Scientist: How does a small protein grip a surface whose oily side chains lie among charged groups and exposed backbone? That is the problem at this site on a bacterial 2Fe-2S iron-sulfur cluster binding domain-containing protein, and the starting point is an 89-residue minibinder.

Target sequence: MSDDAVDVPFVARLAASGIDLFVPADRTLLDILIDADIDVSTSCEEGTCGSCEVPVIDGVPDHRDTVLTAEERASCAQILVCVSRSRTPMIVLDL

Starting binder: SNNIILTKEQKDEIIRIFINTLIEVEGLDETKERFSEKAKEAFADRLMKYLIKQGYSEEDAKFGVEMFISMMNRYPSAVMLDFALKLLQ

Predicted complex (target, then binder):
């Protein structure tokens, strides 16, 4: 249906763990990481404190945080997993 | 609404179904920017049948098909083909 109304699923490839996780449109990347027992720092879970920052090896984040600067967002080198998603079908994370 | 958990072999086979469907319906025309409705419908049908044969419930299989189709609707064909090749790695 219309893309404007719904988030899109994507795959998070965890390079250090060696696994691929499917992130459905109706669940956050953080929720999926927790379900897979991936150790991620979580403080506010609202995208305001920066504690859930994870390095991005490949792919383009869909940034939804209020922490990163415009330059940091444009670099696509990091993502706040508690609120942000992916603009590409796959995003590769240093996890 | 449960997540689909796929084995590596299942992921590989789903990607093969995806590629074979595109070849059969679209041919090798790499200039198309978007998948045709015919290709999406053919893939949806084939993926649904595959997942049912693998033992997934109809609800879970439908969820997996809708996930993949929504990605095909959002992304250009070249982007989805690159994604498929990365998944095989």
């Amino acid at each position: 249906m219309s893309d404007d109304a719904v988030d899109v699923p994507f795959v998070a490839r965890l390079a250090a763990s060696g696994i691929d996780l499917f992130v459905p449109a109706d669940r956050t990347l953080l929720d999926i990481l927790i379900d897979a027992d991936i150790d991620v720092s979580t403080s506010c879970e609202e995208g305001t404190c920066g504690s859930c920052e994870v390095p991005v090896i490949d792919g383009v984040p869909d940034h939804r945080d209020t922490v990163l600067t415009a330059e940091e967002r444009a670099s696509c080198a990091q993502i706040l997993v508690c609120v942000s998603r992916s603009r590409t079908p796959m995003i590769v994370l240093d996890l | 609404s449960n997540n689909i958990i796929l084995t590596k072999e299942q992921k590989d086979e789903i990607i093969r179904i995806f590629i074979n469907t595109l070849i059969e319906v679209e041919g090798l025309d790499e200039t198309k920017e978007r998948f045709s409705e015919k290709a999406k419908e053919a893939f949806a049908d084939r993926l649904m049948k595959y997942l049912i044969k693998q033992g997934y419930s109809e609800e879970d299989a439908k969820f997996g098909v809708e996930m993949f189709i929504s990605m095909m609707n959002r992304y250009p064909s070249a982007v989805m083909l690159d994604f498929a090749l990365k998944l095989l790695q």

Colleague: All the structures and binding outcomes here are computed, and none is measured. Each trial makes swaps in the baseline, the best binder so far, and is judged against it.

Scientist: The first trial combines R74Q and F83L. Binder R74 hydrogen-bonds to the backbone of target D3 and V6 and touches V8, while binder F83 rests on target V11, P89 and M90. Might this variant be expected to bind more poorly?

Colleague: No, binding should be similar, and the baseline stays. The glutamine keeps only target V8 and the leucine only M90. Binder M71 gains contact with target F10, V11 and F22, which may compensate.

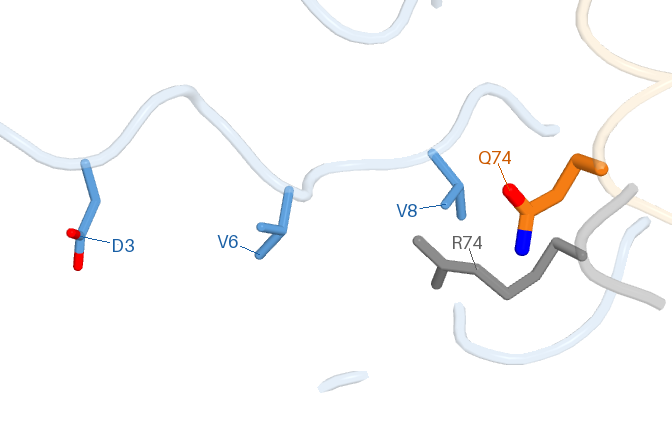
R74Q near target D3, V6 and V8, with the old side chain gray, the new one orange and target residues blue. These views use one predicted model apiece and draw its polar contacts as dashes; the text goes by what most predictions agree on, which may be fewer bonds.

Scientist: Binder K86 forms a salt bridge with target D58, touches M90 and bonds through its backbone to R13. Does K86T weaken the interaction?

Colleague: Yes, it is predicted to weaken. Threonine only grazes target R13 and M90, probably for lack of reach. The salt bridge alone may not explain this, since the previous trial loses it without evident cost.

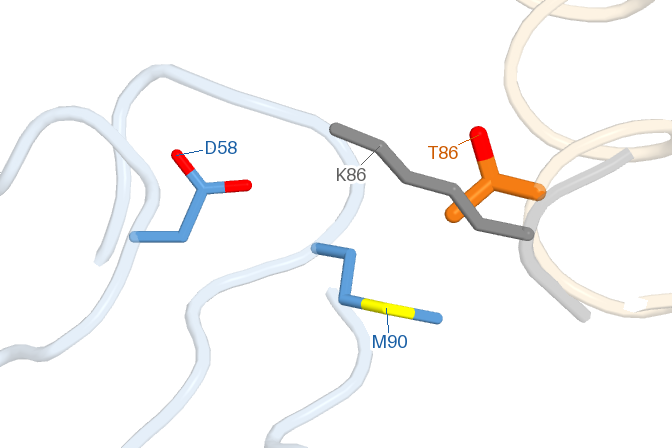
K86T with target D58 and M90.

Scientist: Take S70T with F83E. Binder S70 touches target P9, and F83 covers target V11, P89 and M90. How would you characterise the outcome?

Colleague: Greatly impaired binding is predicted, with no reliable placement of the binder. A carboxylate on that oily patch is plausibly costly, though the threonine could contribute.

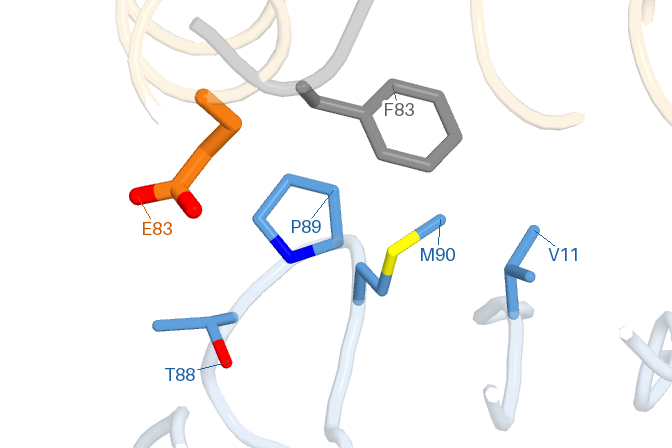
F83E with target V11, T88, P89 and M90.

Scientist: Binder I4, in the opening loop, makes no lasting contact with the target. Does I4L hurt binding?

Colleague: No, it is predicted to help greatly, and I4L enters the baseline. The leucine reaches target F22, as binder F63 and F68 now do, and binder M67 gains target V23. Moving the branch farther from the backbone may let a nonpolar cluster close around the F22 ring.

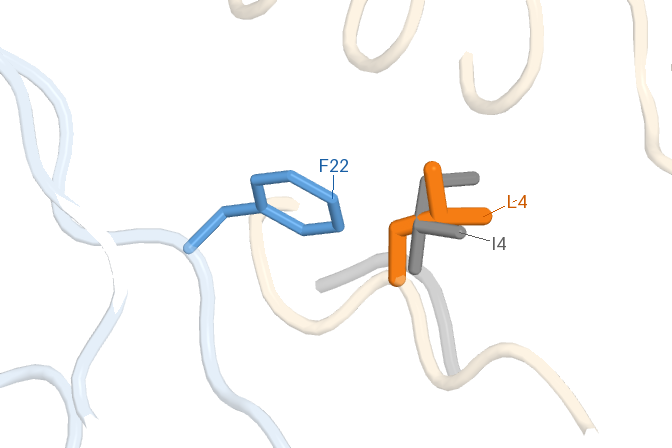
I4L with target F22, the old binder laid onto the new pose.

Scientist: Next are N3S and V79F. Binder N3 now touches target D35 and A36, bonding to the D35 backbone, and binder V79 sits on target P89. Should we expect poorer binding?

Colleague: Yes, much poorer binding is expected. The serine has no stable contact, the phenylalanine still meets target P89, and binder L4 and F63 leave target F22. A lost loop anchor or an oversized ring could be responsible.

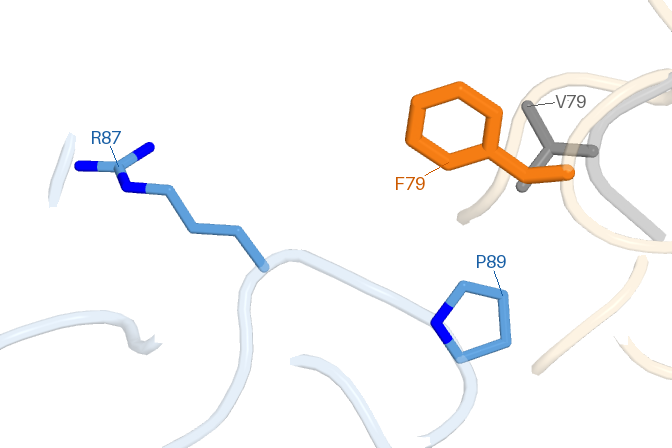
V79F with target R87 and P89.

Scientist: Binder L6 touches target F22, and binder M67 spans target P9, F22, V23 and P24. Do L6V and M67W together weaken the interaction?

Colleague: Yes, sharply, in the prediction. Tryptophan reaches target F10 and V11 and bonds to the V23 backbone, but valine scarcely meets F22, and binder F63 and F68 lose it too. The pair seems to disrupt that cluster.

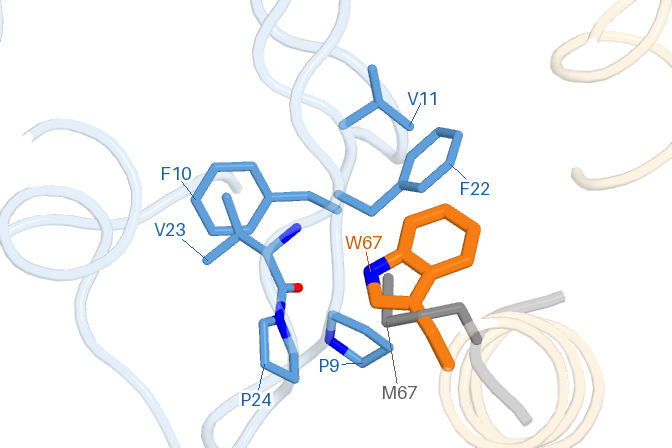
M67W with target P9, F10, V11, F22, V23 and P24.

Scientist: Binder Y75 bonds to the backbone of target P9 and lies against T88 and P89. How does Y75W fare?

Colleague: Predicted binding is essentially unchanged, so Y75 stays. Tryptophan keeps those contacts and adds target V8 and R87. Its ring NH can presumably replace the tyrosine hydroxyl as a donor.

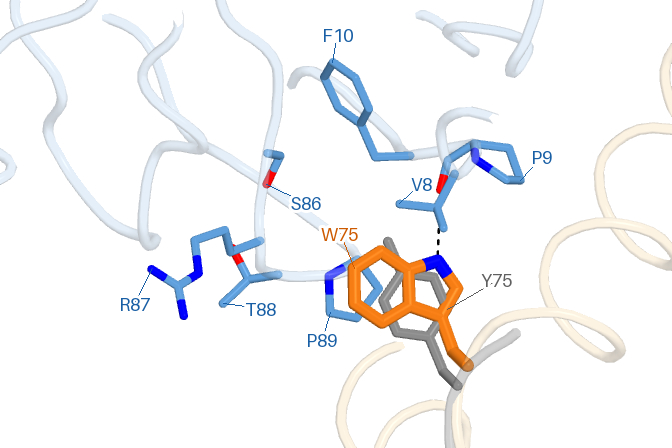
Y75W with target V8, P9, F10, S86, R87, T88 and P89.

Scientist: Now F63M and K86W. Binder F63 touches target F22 and P24, and K86 engages target D58, R13 and M90. Does this pair hurt binding?

Colleague: Yes, it is expected to hurt badly, and no dependable bound arrangement emerges. Losing a ring at one position and trading charge for bulk at the other could both matter.

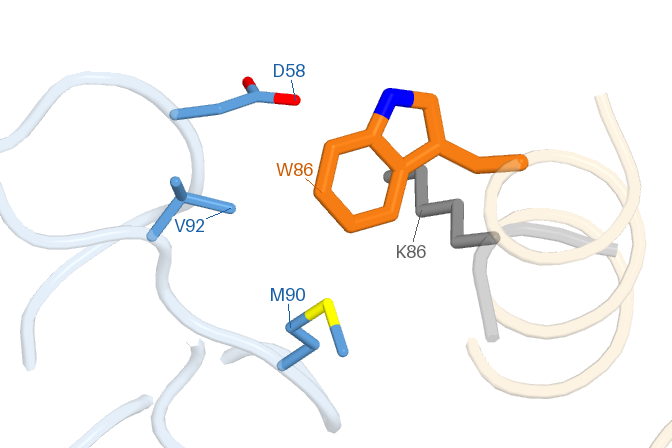
K86W with target D58, M90 and V92.

Scientist: Binder L87 bonds through its backbone to target R13. Might L87M bind more poorly?

Colleague: Yes, poorer binding is expected. Methionine keeps the bond and adds target V11 and M90, but binder L4 and F63 lose target F22. The local gain may come at the price of a shifted fit.

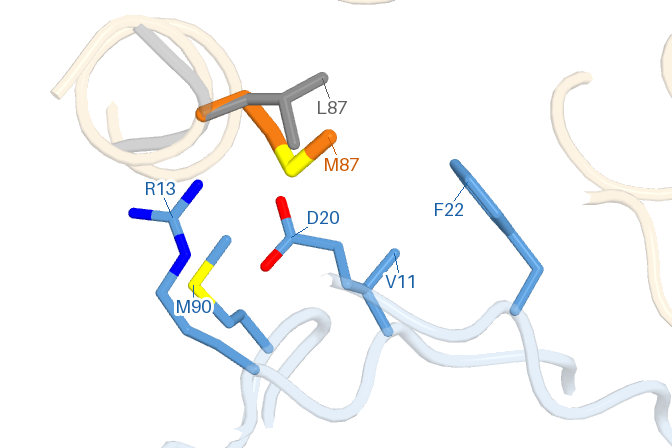
L87M with target V11, R13, D20, F22 and M90.

Scientist: Binder M67 covers target P9 and F22 through P24, and binder F68 touches target F22. Is the interaction weaker with M67A and F68R?

Colleague: Yes, it is modelled as far weaker. Alanine retains only target F22, arginine finds no steady partner, and binder L4 and L6 come off F22. Together the swaps probably strip too much nonpolar surface from the cluster.

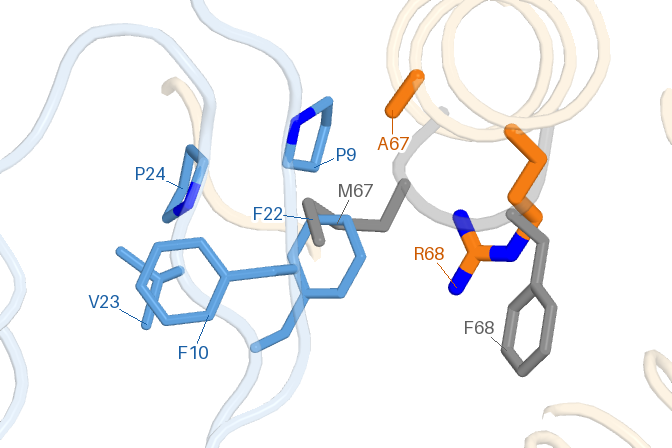
M67A and F68R with target P9, F10, F22, V23 and P24.

Scientist: What is the outcome of R74V with F83E? Binder R74 now touches just target V8, and F83 still covers target V11, P89 and M90.

Colleague: Predicted binding is severely impaired. Valine keeps target V8, but glutamate keeps only M90, and binder K86 loses target R13 and M90. Both trials containing F83E fare badly, which casts suspicion on the charge without isolating it.

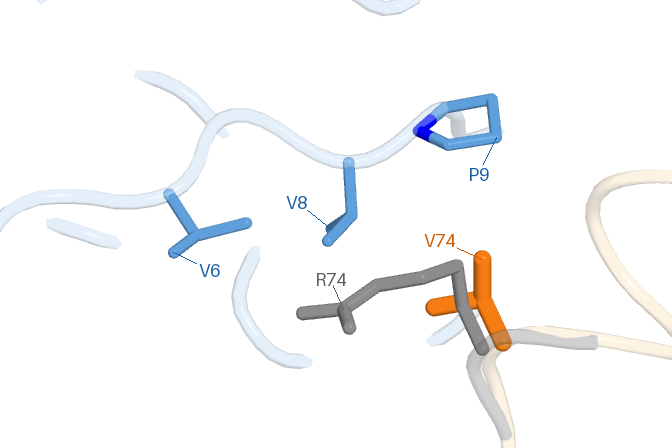
R74V with target V6, V8 and P9.

Scientist: Binder V79 rests on target P89. Does V79A hurt binding?

Colleague: Yes, the prediction is that it does. Alanine still touches the proline, while binder F68 loses target F22. Valine may simply fill the space more snugly.

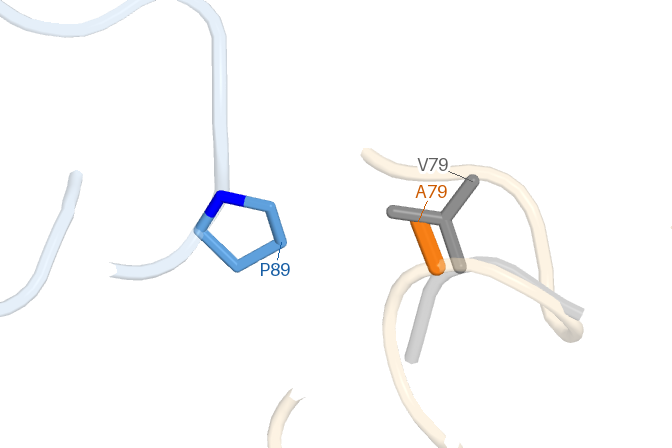
V79A with target P89.

Scientist: Would F83V, replacing the binder ring that lies over target V11, P89 and M90, be expected to bind more poorly?

Colleague: Yes, far more poorly, by prediction. Valine keeps target P89 and M90 but misses V11, and binder L4 and L6 lose target F22. Leucine, tolerated alongside R74Q, also misses V11, so the likelier problem is valine's shorter, beta-branched shape, which suits a helix less well.

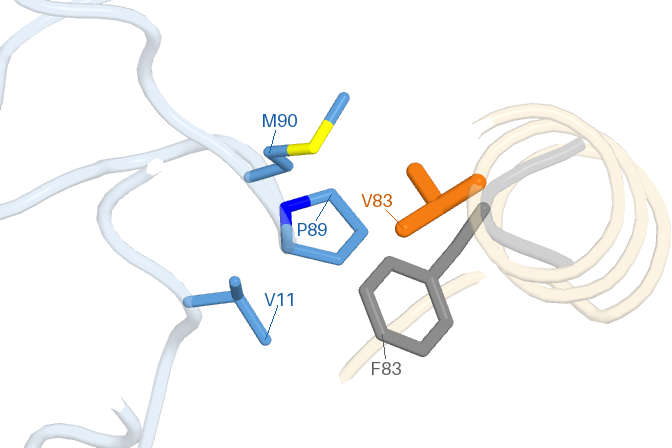
F83V with target V11, P89 and M90.

Scientist: Consider L4S and Y75F. Binder L4 touches target F22, while Y75 bonds to the target P9 backbone and touches T88 and P89. Do they weaken the interaction?

Colleague: Yes, a large weakening is predicted. Serine trades nonpolar contact with target F22 for hydrogen bonds to its backbone. Phenylalanine lies against target V8, T88 and P89 but cannot bond to P9. Either loss could account for the result.

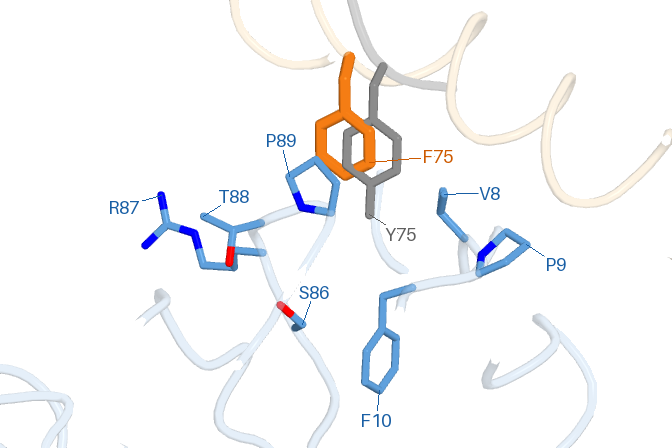
Y75F with target V8, P9, F10, S86, R87, T88 and P89.

Scientist: Binder M71 reaches target P9, V11 and P89. How would you characterise M71I?

Colleague: Binding is computed to be greatly impaired. Isoleucine keeps target P9 but exchanges V11 and P89 for F10 and F22, and binder K86 loses target R13 and M90. Methionine's long, flexible chain probably bridges the target's two segments better.

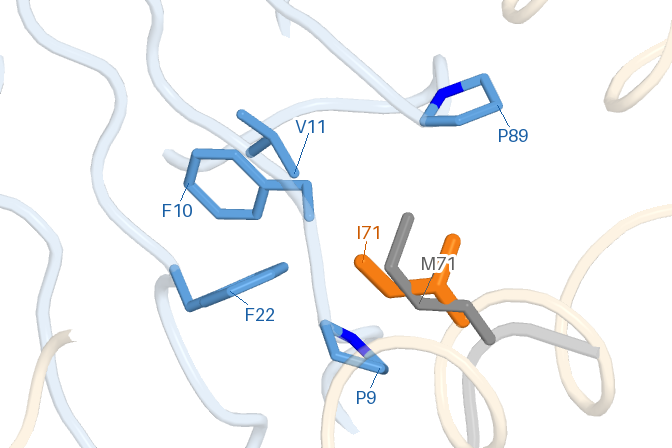
M71I with target P9, F10, V11, F22 and P89.

Scientist: Do F63I and M71R hurt binding? Binder F63 meets target F22 and P24, and M71 meets target P9, V11 and P89.

Colleague: Yes, heavily, according to the prediction, which cannot place the binder with confidence. Arginine has length but would bring charge into a nonpolar centre, and the lost ring may add to the damage.

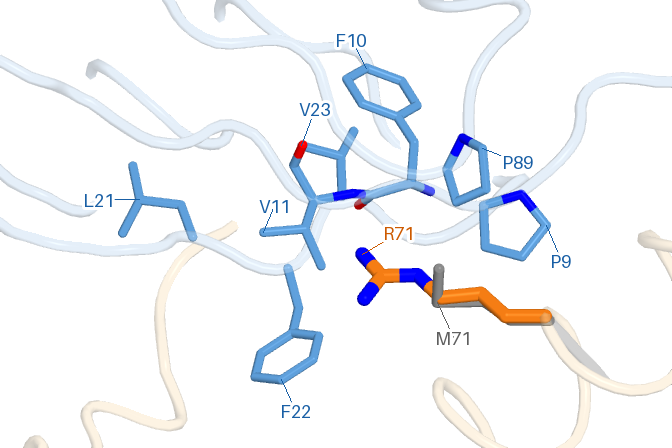
M71R with target P9, F10, V11, L21, F22, V23 and P89, the variant laid onto the earlier design's pose.

Scientist: Next come K11H and M67L. Binder K11 forms a salt bridge with target D20 but sits near the like-charged R13, and M67 spans target P9, F22, V23 and P24. Might binding be poorer?

Colleague: Yes, much poorer binding is expected. Histidine touches target V11 and hydrogen-bonds to D20. Leucine misses target V23, and binder F63 and F68 lose target F22. That cluster may loosen, but neither swap can be singled out.

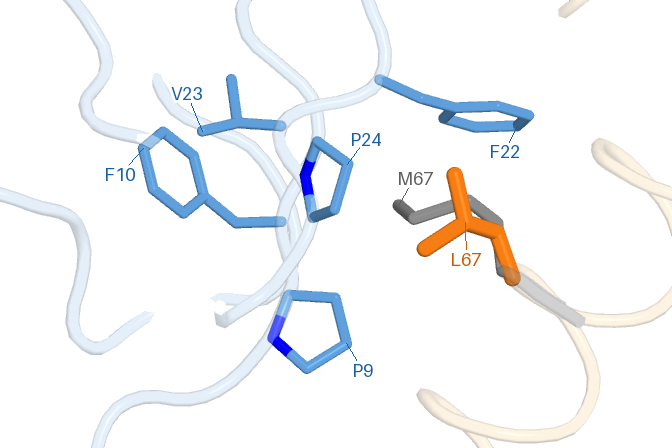
M67L with target P9, F10, F22, V23 and P24.

Scientist: And T7S with K11F? Binder T7 has no steady contact, and K11 pairs with target D20, close to R13. Does the interaction weaken?

Colleague: No, it is predicted to tighten, and both swaps join the baseline. Serine just brushes target G18, I19 and D20, while phenylalanine lies against V11, D20, F22 and M90. Binder L6 gains a backbone-to-backbone bond with target D20, and binder I5 meets target L21 and A36. Covering the oily patch and removing repulsion plausibly outweigh the salt bridge, though the serine may contribute.

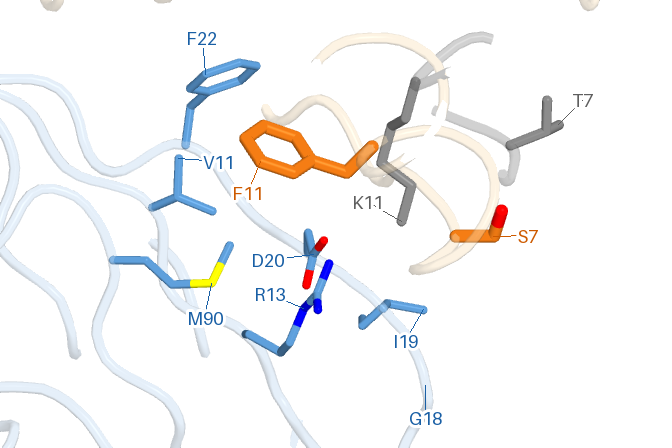
K11F and T7S with target V11, R13, G18, I19, D20, F22 and M90.

Scientist: Binder F11 now touches target V11, D20, F22 and M90. What is the outcome of F11H?

Colleague: Predicted binding is greatly impaired. Histidine keeps target V11 and hydrogen-bonds to D20 but loses F22 and M90. With binder S7 unchanged, this suggests that a larger nonpolar ring is worth more here than a polar bond.

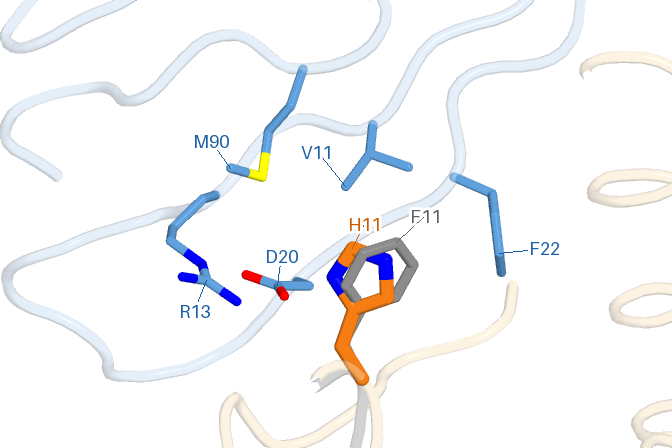
F11H with target V11, R13, D20, F22 and M90.

Scientist: Which design is best overall?

Colleague: The one carrying I4L, T7S and K11F. It is predicted to bind far better than the start, with a confidently modelled interface.

Final binder: SNNLILSKEQFDEIIRIFINTLIEVEGLDETKERFSEKAKEAFADRLMKYLIKQGYSEEDAKFGVEMFISMMNRYPSAVMLDFALKLLQ

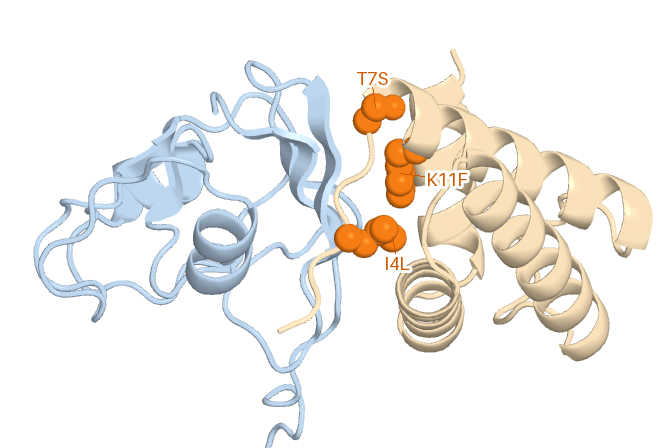
The whole final complex, with the target pale blue, the binder pale orange and side chains that differ from the start as orange spheres.

Scientist: So what does this target want from a binder?

Colleague: The predictions favor nonpolar cover over target F22 and the neighbouring P9, V11, P24, P89 and M90. On the binder, that means leucine at 4, phenylalanine at 11, flexible methionine at 71, valine at 79 and a large hydrophobe at 83. They also favor keeping binder L6, F63, M67 and F68, although those change only in paired swaps. At the edges, they support an aromatic hydrogen-bond donor at binder position 75, lysine at 86 and leucine at 87, while 74 tolerates glutamine, at least alongside F83L.

They disfavor shorter, beta-branched residues at binder positions 71 and 83, histidine at 11 and, less certainly, charges within the oily patch. Extra contacts at a swapped residue do not ensure better predicted binding, so the fit of the whole interface matters, especially around target F22.